Designing a nanobody against a Hymenobacter DUF4258 protein

How does a binder grip a surface that is basic in one place, acidic in another and greasy in between? Burying a charge costs it its water, so it needs a partner, while a nonpolar patch needs a side chain of matching shape. A DUF4258 domain-containing protein from Hymenobacter poses this problem to a nanobody (VHH).

Target sequence: MFNCRSVEVKAHAAQRMYERDISRAEVEFVLLNGQVIIEYLNDEPLPSFLLLAFPHGRPIHLLVGHDASTHHCALITVYQPDPKIWSDDFTKKLSSL

Starting nanobody: QVQLVESGGGLVQAGGSLRLSCAASERKSSFDAMGWFRQAPGKEREFVAAIILYSDRTDYADSVKGRFTISRDNNKNTISLQMNSLKPEDTAVYYCAALKYPDGDYSDDDFDHWGQGTQVTVSS

Modelled complex:
Amino acid sequence: MFNCRSVEVKAHAAQRMYERDISRAEVEFVLLNGQVIIEYLNDEPLPSFLLLAFPHGRPIHLLVGHDASTHHCALITVYQPDPKIWSDDFTKKLSSL
Amino acid sequence: QVQLVESGGGLVQAGGSLRLSCAASERKSSFDAMGWFRQAPGKEREFVAAIILYSDRTDYADSVKGRFTISRDNNKNTISLQMNSLKPEDTAVYYCAALKYPDGDYSDDDFDHWGQGTQVTVSS
């Protein structure tokens, strides 16, 4: 479970939720139940983490910036992963090799 | 800081071909996608083509499909745009751009880093 004491929905993430019909409840489900599948520890301004969960059985990726000192979470983007560029379980980026 | 450097622009007659290149300085694959946008005078910058760097998936604007081919150099942080059957309407400044988190769309506000651009002029 990803530990968020506060949550900011960045404008980009909010736009993607609207465009892709991804509800606040689904995003909350991913925050609470999601598996961290990739860590981007060198990201600026905060390290970020890609979470995967299956609210209502559909795969959702949620990218979260996390401030470990305050437990602030910034929601950067959200999408349904494309099976043409992600593995069958959506945990790994597909390589051409 | 990543720098993107475009090359290969120039003047070409309609029906001709041109190959653009874009190199990312000193960064190893912190970006999952790279692509090309273009901006003609008085117009908004528009998407041209993109490639997912860890796969061979490519995407193109409808206006360039069948004429332009994006590719990556398998040994380098470099992408290329082969532009064939060029038209005067292809005249623009072409920008290379890099995207850390491709999420299924290629709007210009998703791209994190941009080159300074290279001019392509297609004379009739």

Numbering runs sequentially along each chain, without an antibody scheme. Target residues are marked as such, and all others are the binder's. Every structure and every verdict on binding here is computed rather than measured.

The target's helices present H12, R16, E19 and R20, its strands Y40, L63, T77 and Y79, and its loops D43, D82, I85, K93, L94 and S96. Each design is made from, and compared with, the current lead, which at first is the starting nanobody.

Design 1. Are I52F in CDR2 and D103N in CDR3 bad news for binding? Result: Yes, predicted binding falls, and the lead stays. In the lead, I52 rests against target I85, while D103 forms salt bridges with target R16 and R20 and hydrogen bonds with target H12 and T77. The variant cannot be placed reliably. Asparagine gives up the charge that suits this basic patch, a plausible cause, but the bulkier F52 could also be responsible.

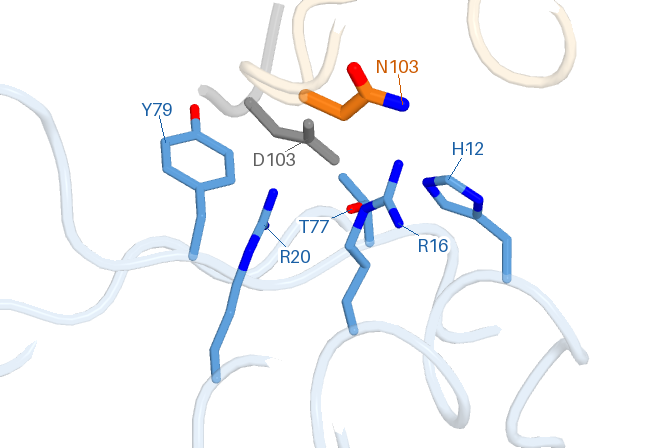
D103N laid onto the earlier design's pose near target H12, R16, R20, T77 and Y79, with the old side chain gray, the new one orange and target residues blue. Dashes in these pictures mark polar contacts in a single prediction; a bond that most other predictions lack is treated as absent in the text.

Design 2. Do D56N and R57I, both in CDR2, hurt binding? Result: No, predicted binding is essentially unchanged, and neither is kept. D56 only grazes target S96, whereas N56 hydrogen-bonds to it. I57 trades arginine's salt bridge with target D82 and its contact with target I85 for packing against target K84. Elsewhere, D103 loses its hydrogen bond to target H12. Gains and losses may simply cancel.

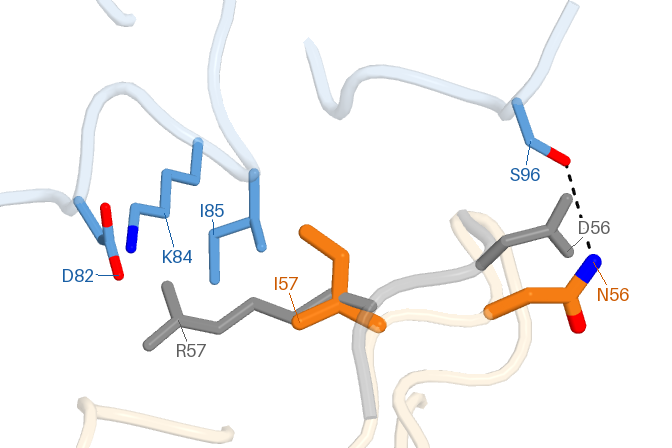
R57I and D56N beside target D82, K84, I85 and S96.

Design 3. How does D105G in CDR3 alter recognition of the target? Result: Predicted recognition worsens, so D105 stays. This aspartate sits near the like charge of target E19, but also forms a salt bridge with target R20. With glycine, no dependable pose emerges. The attraction probably outweighs the repulsion, though glycine may also loosen the loop.

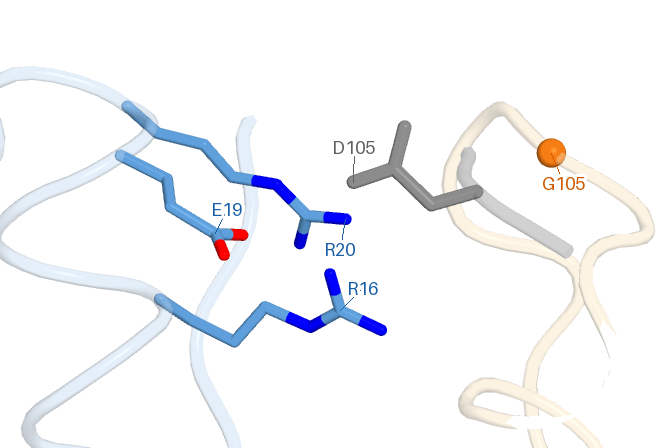
D105G with target R16, E19 and R20.

Design 4. Is P102F in CDR3 an improvement on the current lead? Result: Yes, it is a predicted improvement and becomes the lead. Proline hardly reaches target Y79, whereas phenylalanine settles against target I85. Covering that nonpolar side chain with a ring seems worth more than the packing lost elsewhere, between D32 and target K93 and between D103 and target R20.

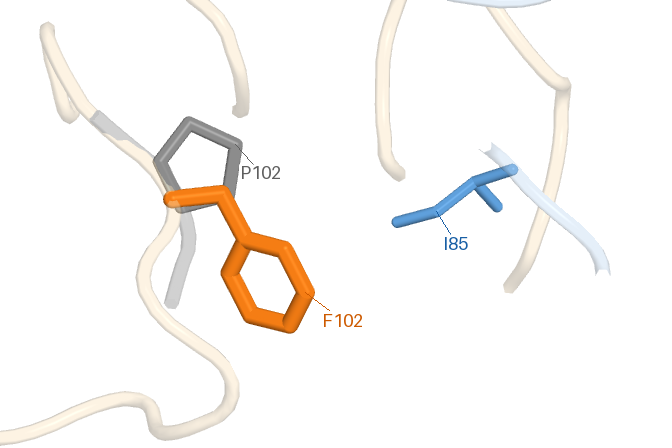
P102F next to target I85.

Design 5. Does the design with D32W in CDR1 and Y101L in CDR3 outperform the lead? Result: No, it is predicted to underperform badly and is dropped. In the lead, D32 forms a salt bridge with target K93, and Y101 lies against target Y40 and L63 while hydrogen-bonding to target D43 and S48. The variant has no trustworthy pose. Tryptophan cannot pair with lysine as aspartate does, and leucine has neither ring nor hydroxyl, so either could be costly.

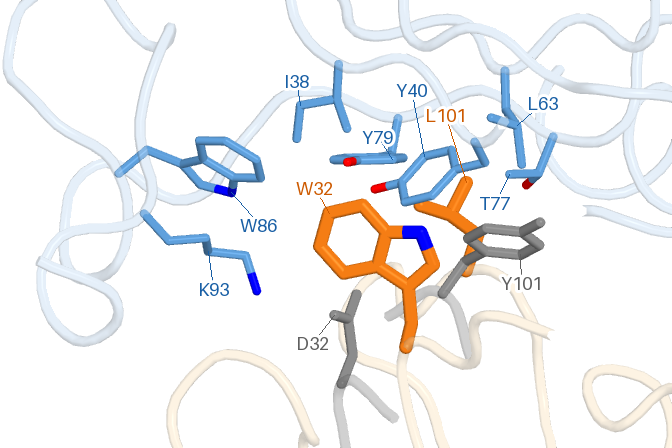
Y101L and D32W among target residues including Y40, L63, Y79 and K93.

Design 6. Do Y54N in CDR2 and Y101F raise binding? Result: They don't; predicted binding drops sharply, and the lead stands. Y54 leans on target I85 and K93, and its backbone hydrogen-bonds to that of target S96. Asparagine offers much less packing surface, while F101 lacks the hydroxyl suited to target D43 and S48. With no convincing pose and both tyrosines changed, we cannot divide the blame.

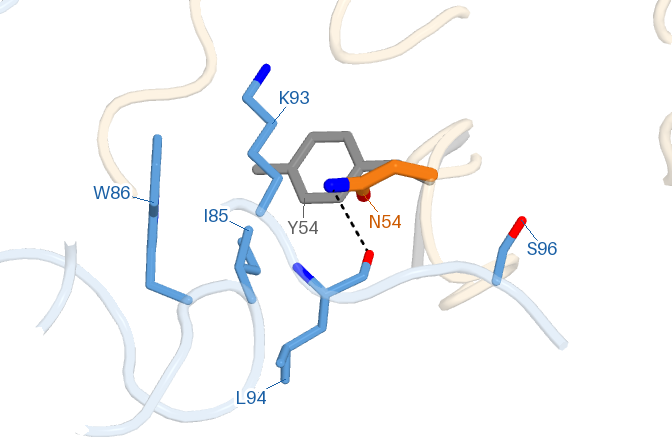
Y54N near target I85, W86, K93, L94 and S96.

Design 7. Is D32Q on its own bad news for binding? Result: Yes, binding is predicted to weaken, so D32 remains. Glutamine hydrogen-bonds to target Y40 in place of the salt bridge with target K93, and Y54 loses its contact with target I85. A neutral hydrogen bond appears to be a poor exchange for a charge pair here.

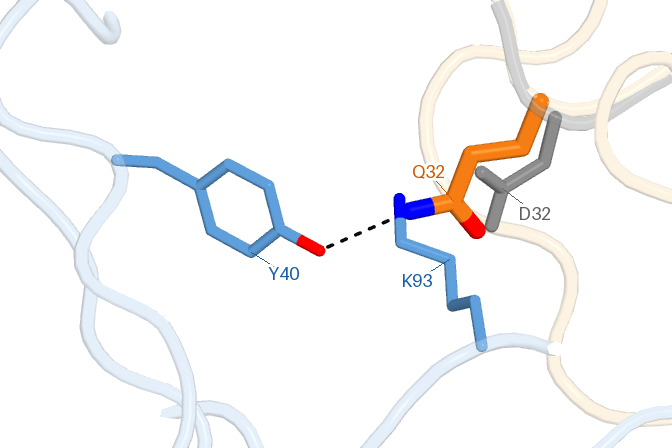
D32Q with target Y40 and K93.

Design 8. Do D32G and the CDR3 replacement D110S hurt binding? Result: Yes, predicted binding suffers greatly, and the pair is set aside. D32 pairs with target K93, while D110 forms a salt bridge with target R16 and a hydrogen bond with target H12. With both acids gone, the model finds no settled pose. Design 7 casts suspicion on position 32, but this design cannot separate the two.

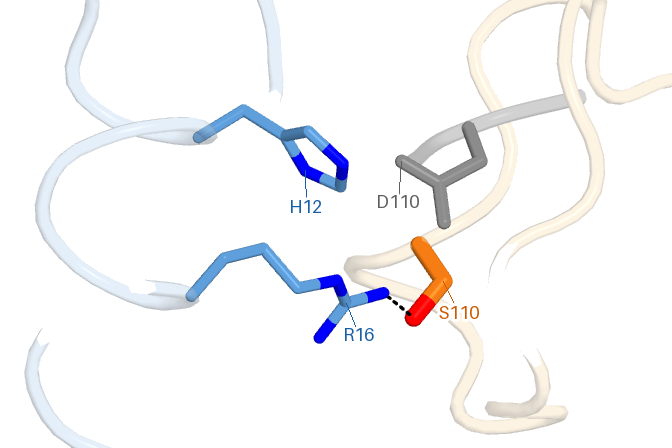
D110S beside target H12 and R16.

Design 9. How does recognition change when D110S is paired with S55I in CDR2? Result: Predicted recognition improves, and both enter the lead. S55 contacts target I85, while I55 reaches target L94 as well, a natural setting for isoleucine. S110 gives up the salt bridge and the bond to target H12 but hydrogen-bonds to target R16. Other acids step in: D105 and D109 now pair with target R16, and D109 bonds to target H12. Meanwhile Y54 and R57 slip off target I85, and D56 off target S96. Neither replacement earns sole credit, but D110 is evidently dispensable in this setting.

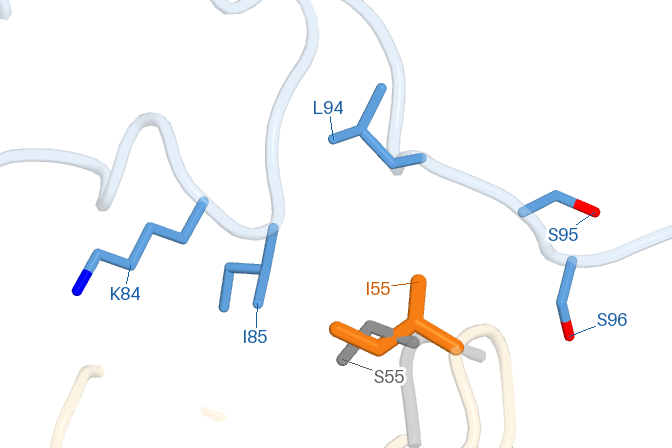
S55I among target K84, I85, L94, S95 and S96.

Design 10. Is the design with G104W and S110E, both in CDR3, an improvement? Result: No, it is predicted to be a long step backward and is discarded. G104 just brushes target R20, and S110 hydrogen-bonds to target R16. The variant's placement is too uncertain to read. Tryptophan may not fit between the interface acids D103 and D105, or the loop may need glycine's flexibility, but E110 could contribute too.

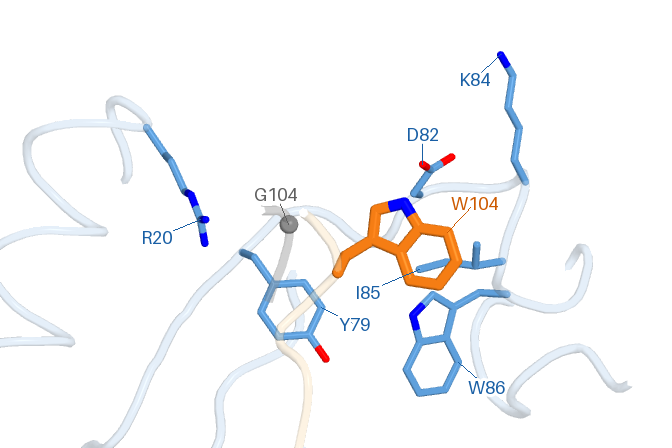
G104W laid onto the earlier design's pose, near target R20, Y79, D82, I85 and W86.

Design 11. Does the design with D108E and D112S in CDR3 outperform the lead? Result: It does, by prediction, and both are carried forward. Neither position keeps steady contact with the target, before or after, so the contacts do not explain the gain. An effect on the shape or charge of this acidic loop is only a guess.

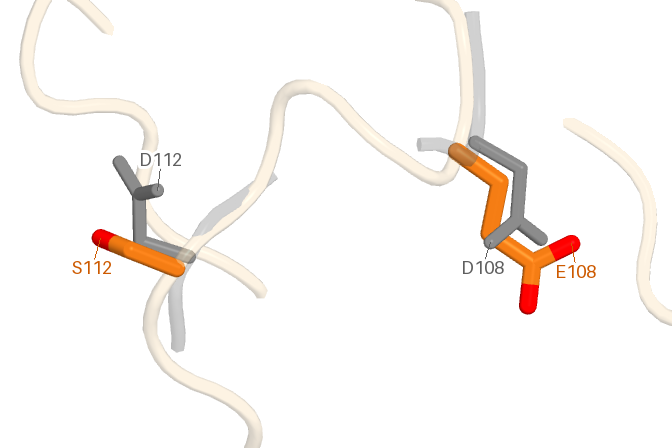
D108E and D112S, with no target residue close enough to draw.

Design 12. Does D103R raise binding? Result: It doesn't; predicted binding falls steeply, and D103 stays. The aspartate pairs with target R16 and R20, hydrogen-bonds to target H12, T77 and R20, and nestles against target T77 and Y79. With arginine there is no credible pose. A long positive side chain presumably meets both crowding and repulsion. Together with design 1, this suggests a pocket suited to a small acid.

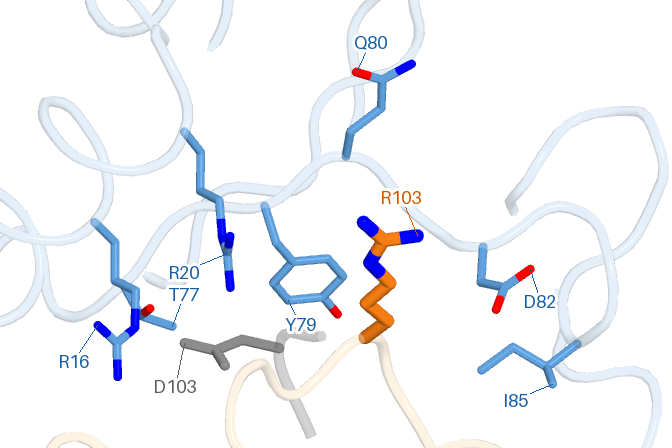
D103R among target residues including R16, R20, T77 and Y79.

Design 13. Is S110E by itself bad news for binding? Result: Yes, predicted binding declines, so serine is retained. In the current lead, S110 only skims target H12 and R16. Glutamate gains a hydrogen bond to the first and a salt bridge with the second, but D103 loses its bond to target H12 and its packing against target T77. The new acid may compete with a better-placed one, so a new salt bridge need not be a net gain.

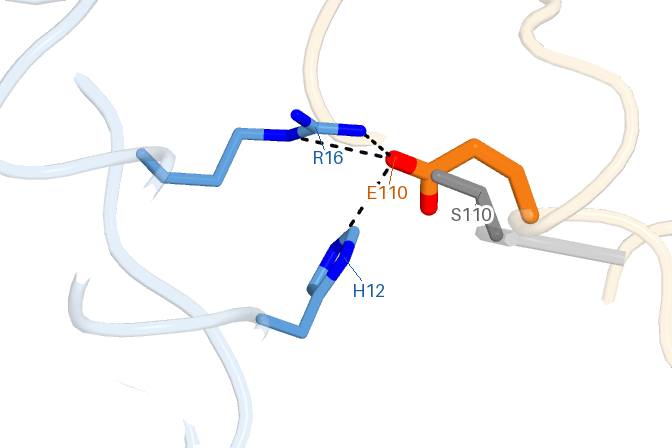
S110E with target H12 and R16.

Design 14. Do Y54F and I55T hurt binding? Result: No, predicted binding is about the same, and the lead is unchanged. F54 keeps tyrosine's contact with target K93 and adds target I85, although the backbone hydrogen bond to target S96 is no longer seen. T55 has only glancing contact with target I85 and L94, against which isoleucine packs. The ring may make up for what threonine gives away, and its hydroxyl seems unnecessary.

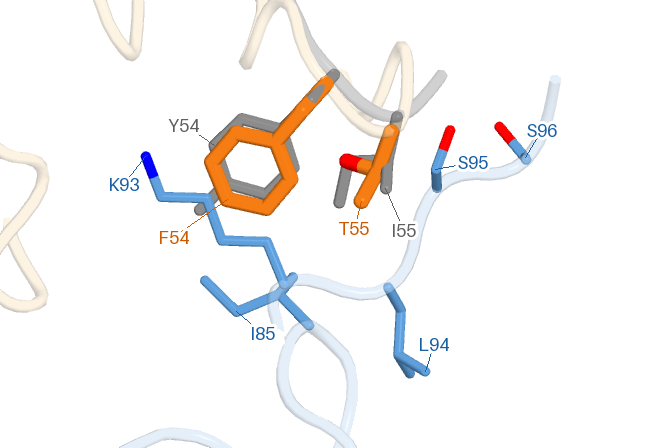
Y54F and I55T near target I85, K93, L94 and S96.

Design 15. How does Y101N alter recognition? Result: Predicted recognition becomes far worse, and Y101 stays. Tyrosine fits against target Y40, D43 and L63 and hydrogen-bonds to target D43. With asparagine, the binder adopts a different pose, in which N101 bonds to target R20. This replacement comes alone, so it supports the inference that the tyrosine anchors the binder. Designs 5 and 6 agree, without showing whether ring or hydroxyl matters more.

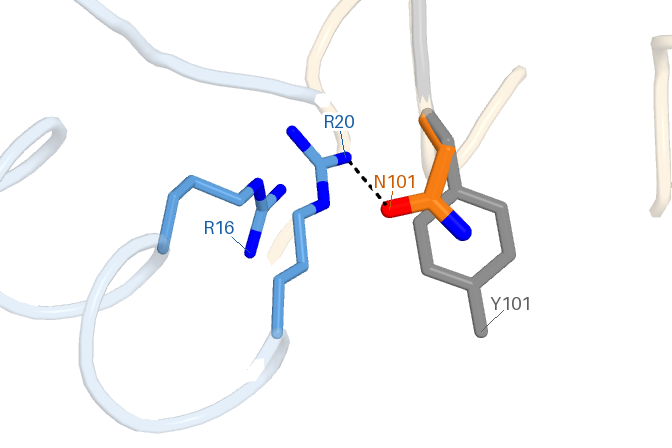
Y101N near target R16 and R20, with the earlier binder laid onto this design's pose.

Design 16. Is the design with D56G and F102P an improvement on the lead? Result: No, it is a large predicted setback, and neither is kept. D56 scarcely meets target S96, while F102 lies against target I85. The variant yields no reliable pose. Losing the ring is a likely cause, since this reverses design 4, though glycine may also unsettle CDR2.

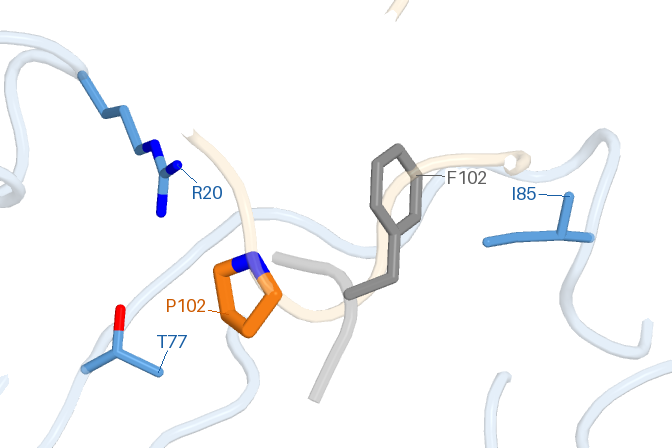
F102P with target R20, T77 and I85.

Design 17. Does the design with G104R and S110G outperform the lead? Result: No, it is predicted to do far worse, and the lead holds. G104 makes only faint contact with target R20, as S110 does with target H12 and R16. The variant's position is unresolved. Arginine brings bulk and positive charge beside target R20. Bulk is the feature shared with design 10, but both designs also change position 110.

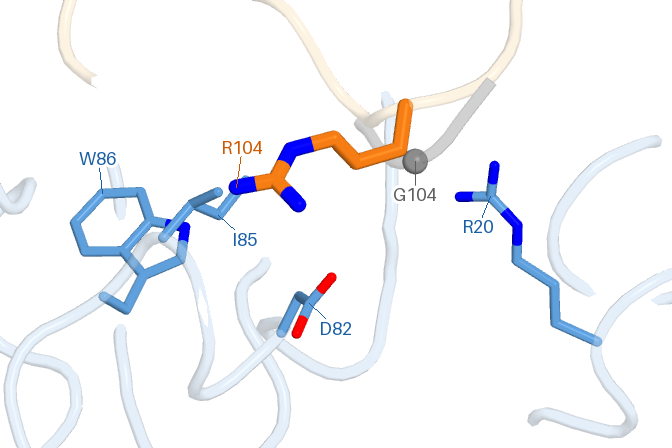
G104R laid onto the earlier design's pose, near target R20, D82, I85 and W86.

Design 18. Does R57M raise binding? Result: It doesn't; predicted binding is flat, and R57 is kept. Methionine exchanges the salt bridge with target D82 for nonpolar contact with target I85. As in design 2, that charge pair looks replaceable by packing.

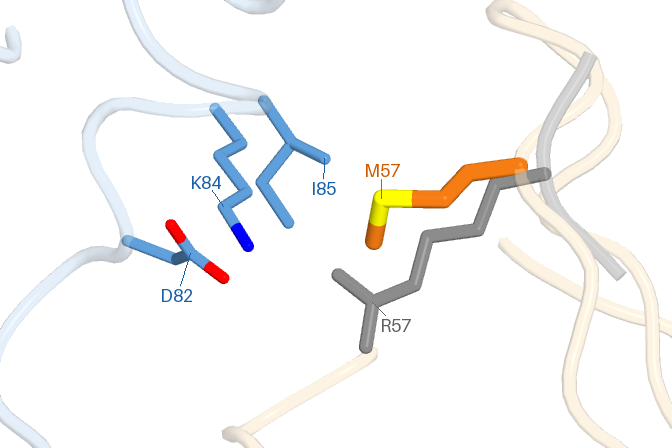
R57M beside target D82, K84 and I85.

The best overall is design 11, which carries S55I, P102F, D108E, D110S and D112S. It has a confidently modelled interface and is predicted to bind far better than the starting nanobody.

Final nanobody: QVQLVESGGGLVQAGGSLRLSCAASERKSSFDAMGWFRQAPGKEREFVAAIILYIDRTDYADSVKGRFTISRDNNKNTISLQMNSLKPEDTAVYYCAALKYFDGDYSEDSFSHWGQGTQVTVSS

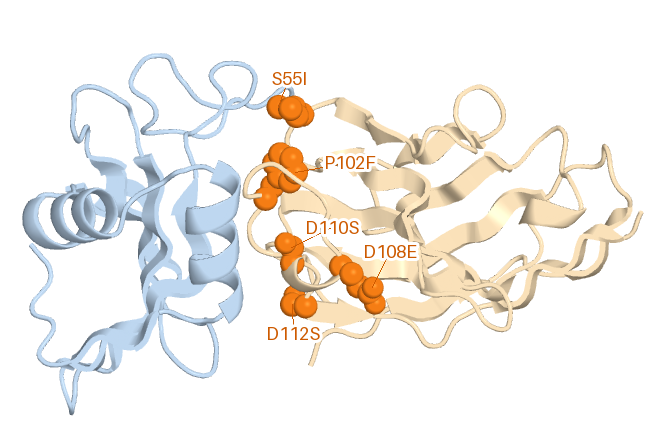
The whole final complex, with the target pale blue, the binder pale orange and the side chains that differ from the start as orange spheres.

So what does this target want? The predictions favor well-placed acids on its basic helical patch: D103 against target H12, R16 and R20, D105 against target R16 and R20, and, in the final model, D109 against target H12 and R16. They also favor D32 opposite target K93. K100 pairs with target D43, though it is never varied.

For packing, they favor tyrosine at 101 against target Y40, D43 and L63, phenylalanine at 102 against target I85, and probably an aromatic ring at 54 against target K93. Isoleucine at 55 suits target I85 and L94, although threonine is tolerated alongside F54. Position 57 accepts arginine or a nonpolar side chain.

The predictions argue against reversing the charge at 103, removing it at 32 or 105, shrinking 101, and crowding the basic patch with glutamate at 110. On the weaker evidence of paired replacements, they also favor leaving glycine at 104.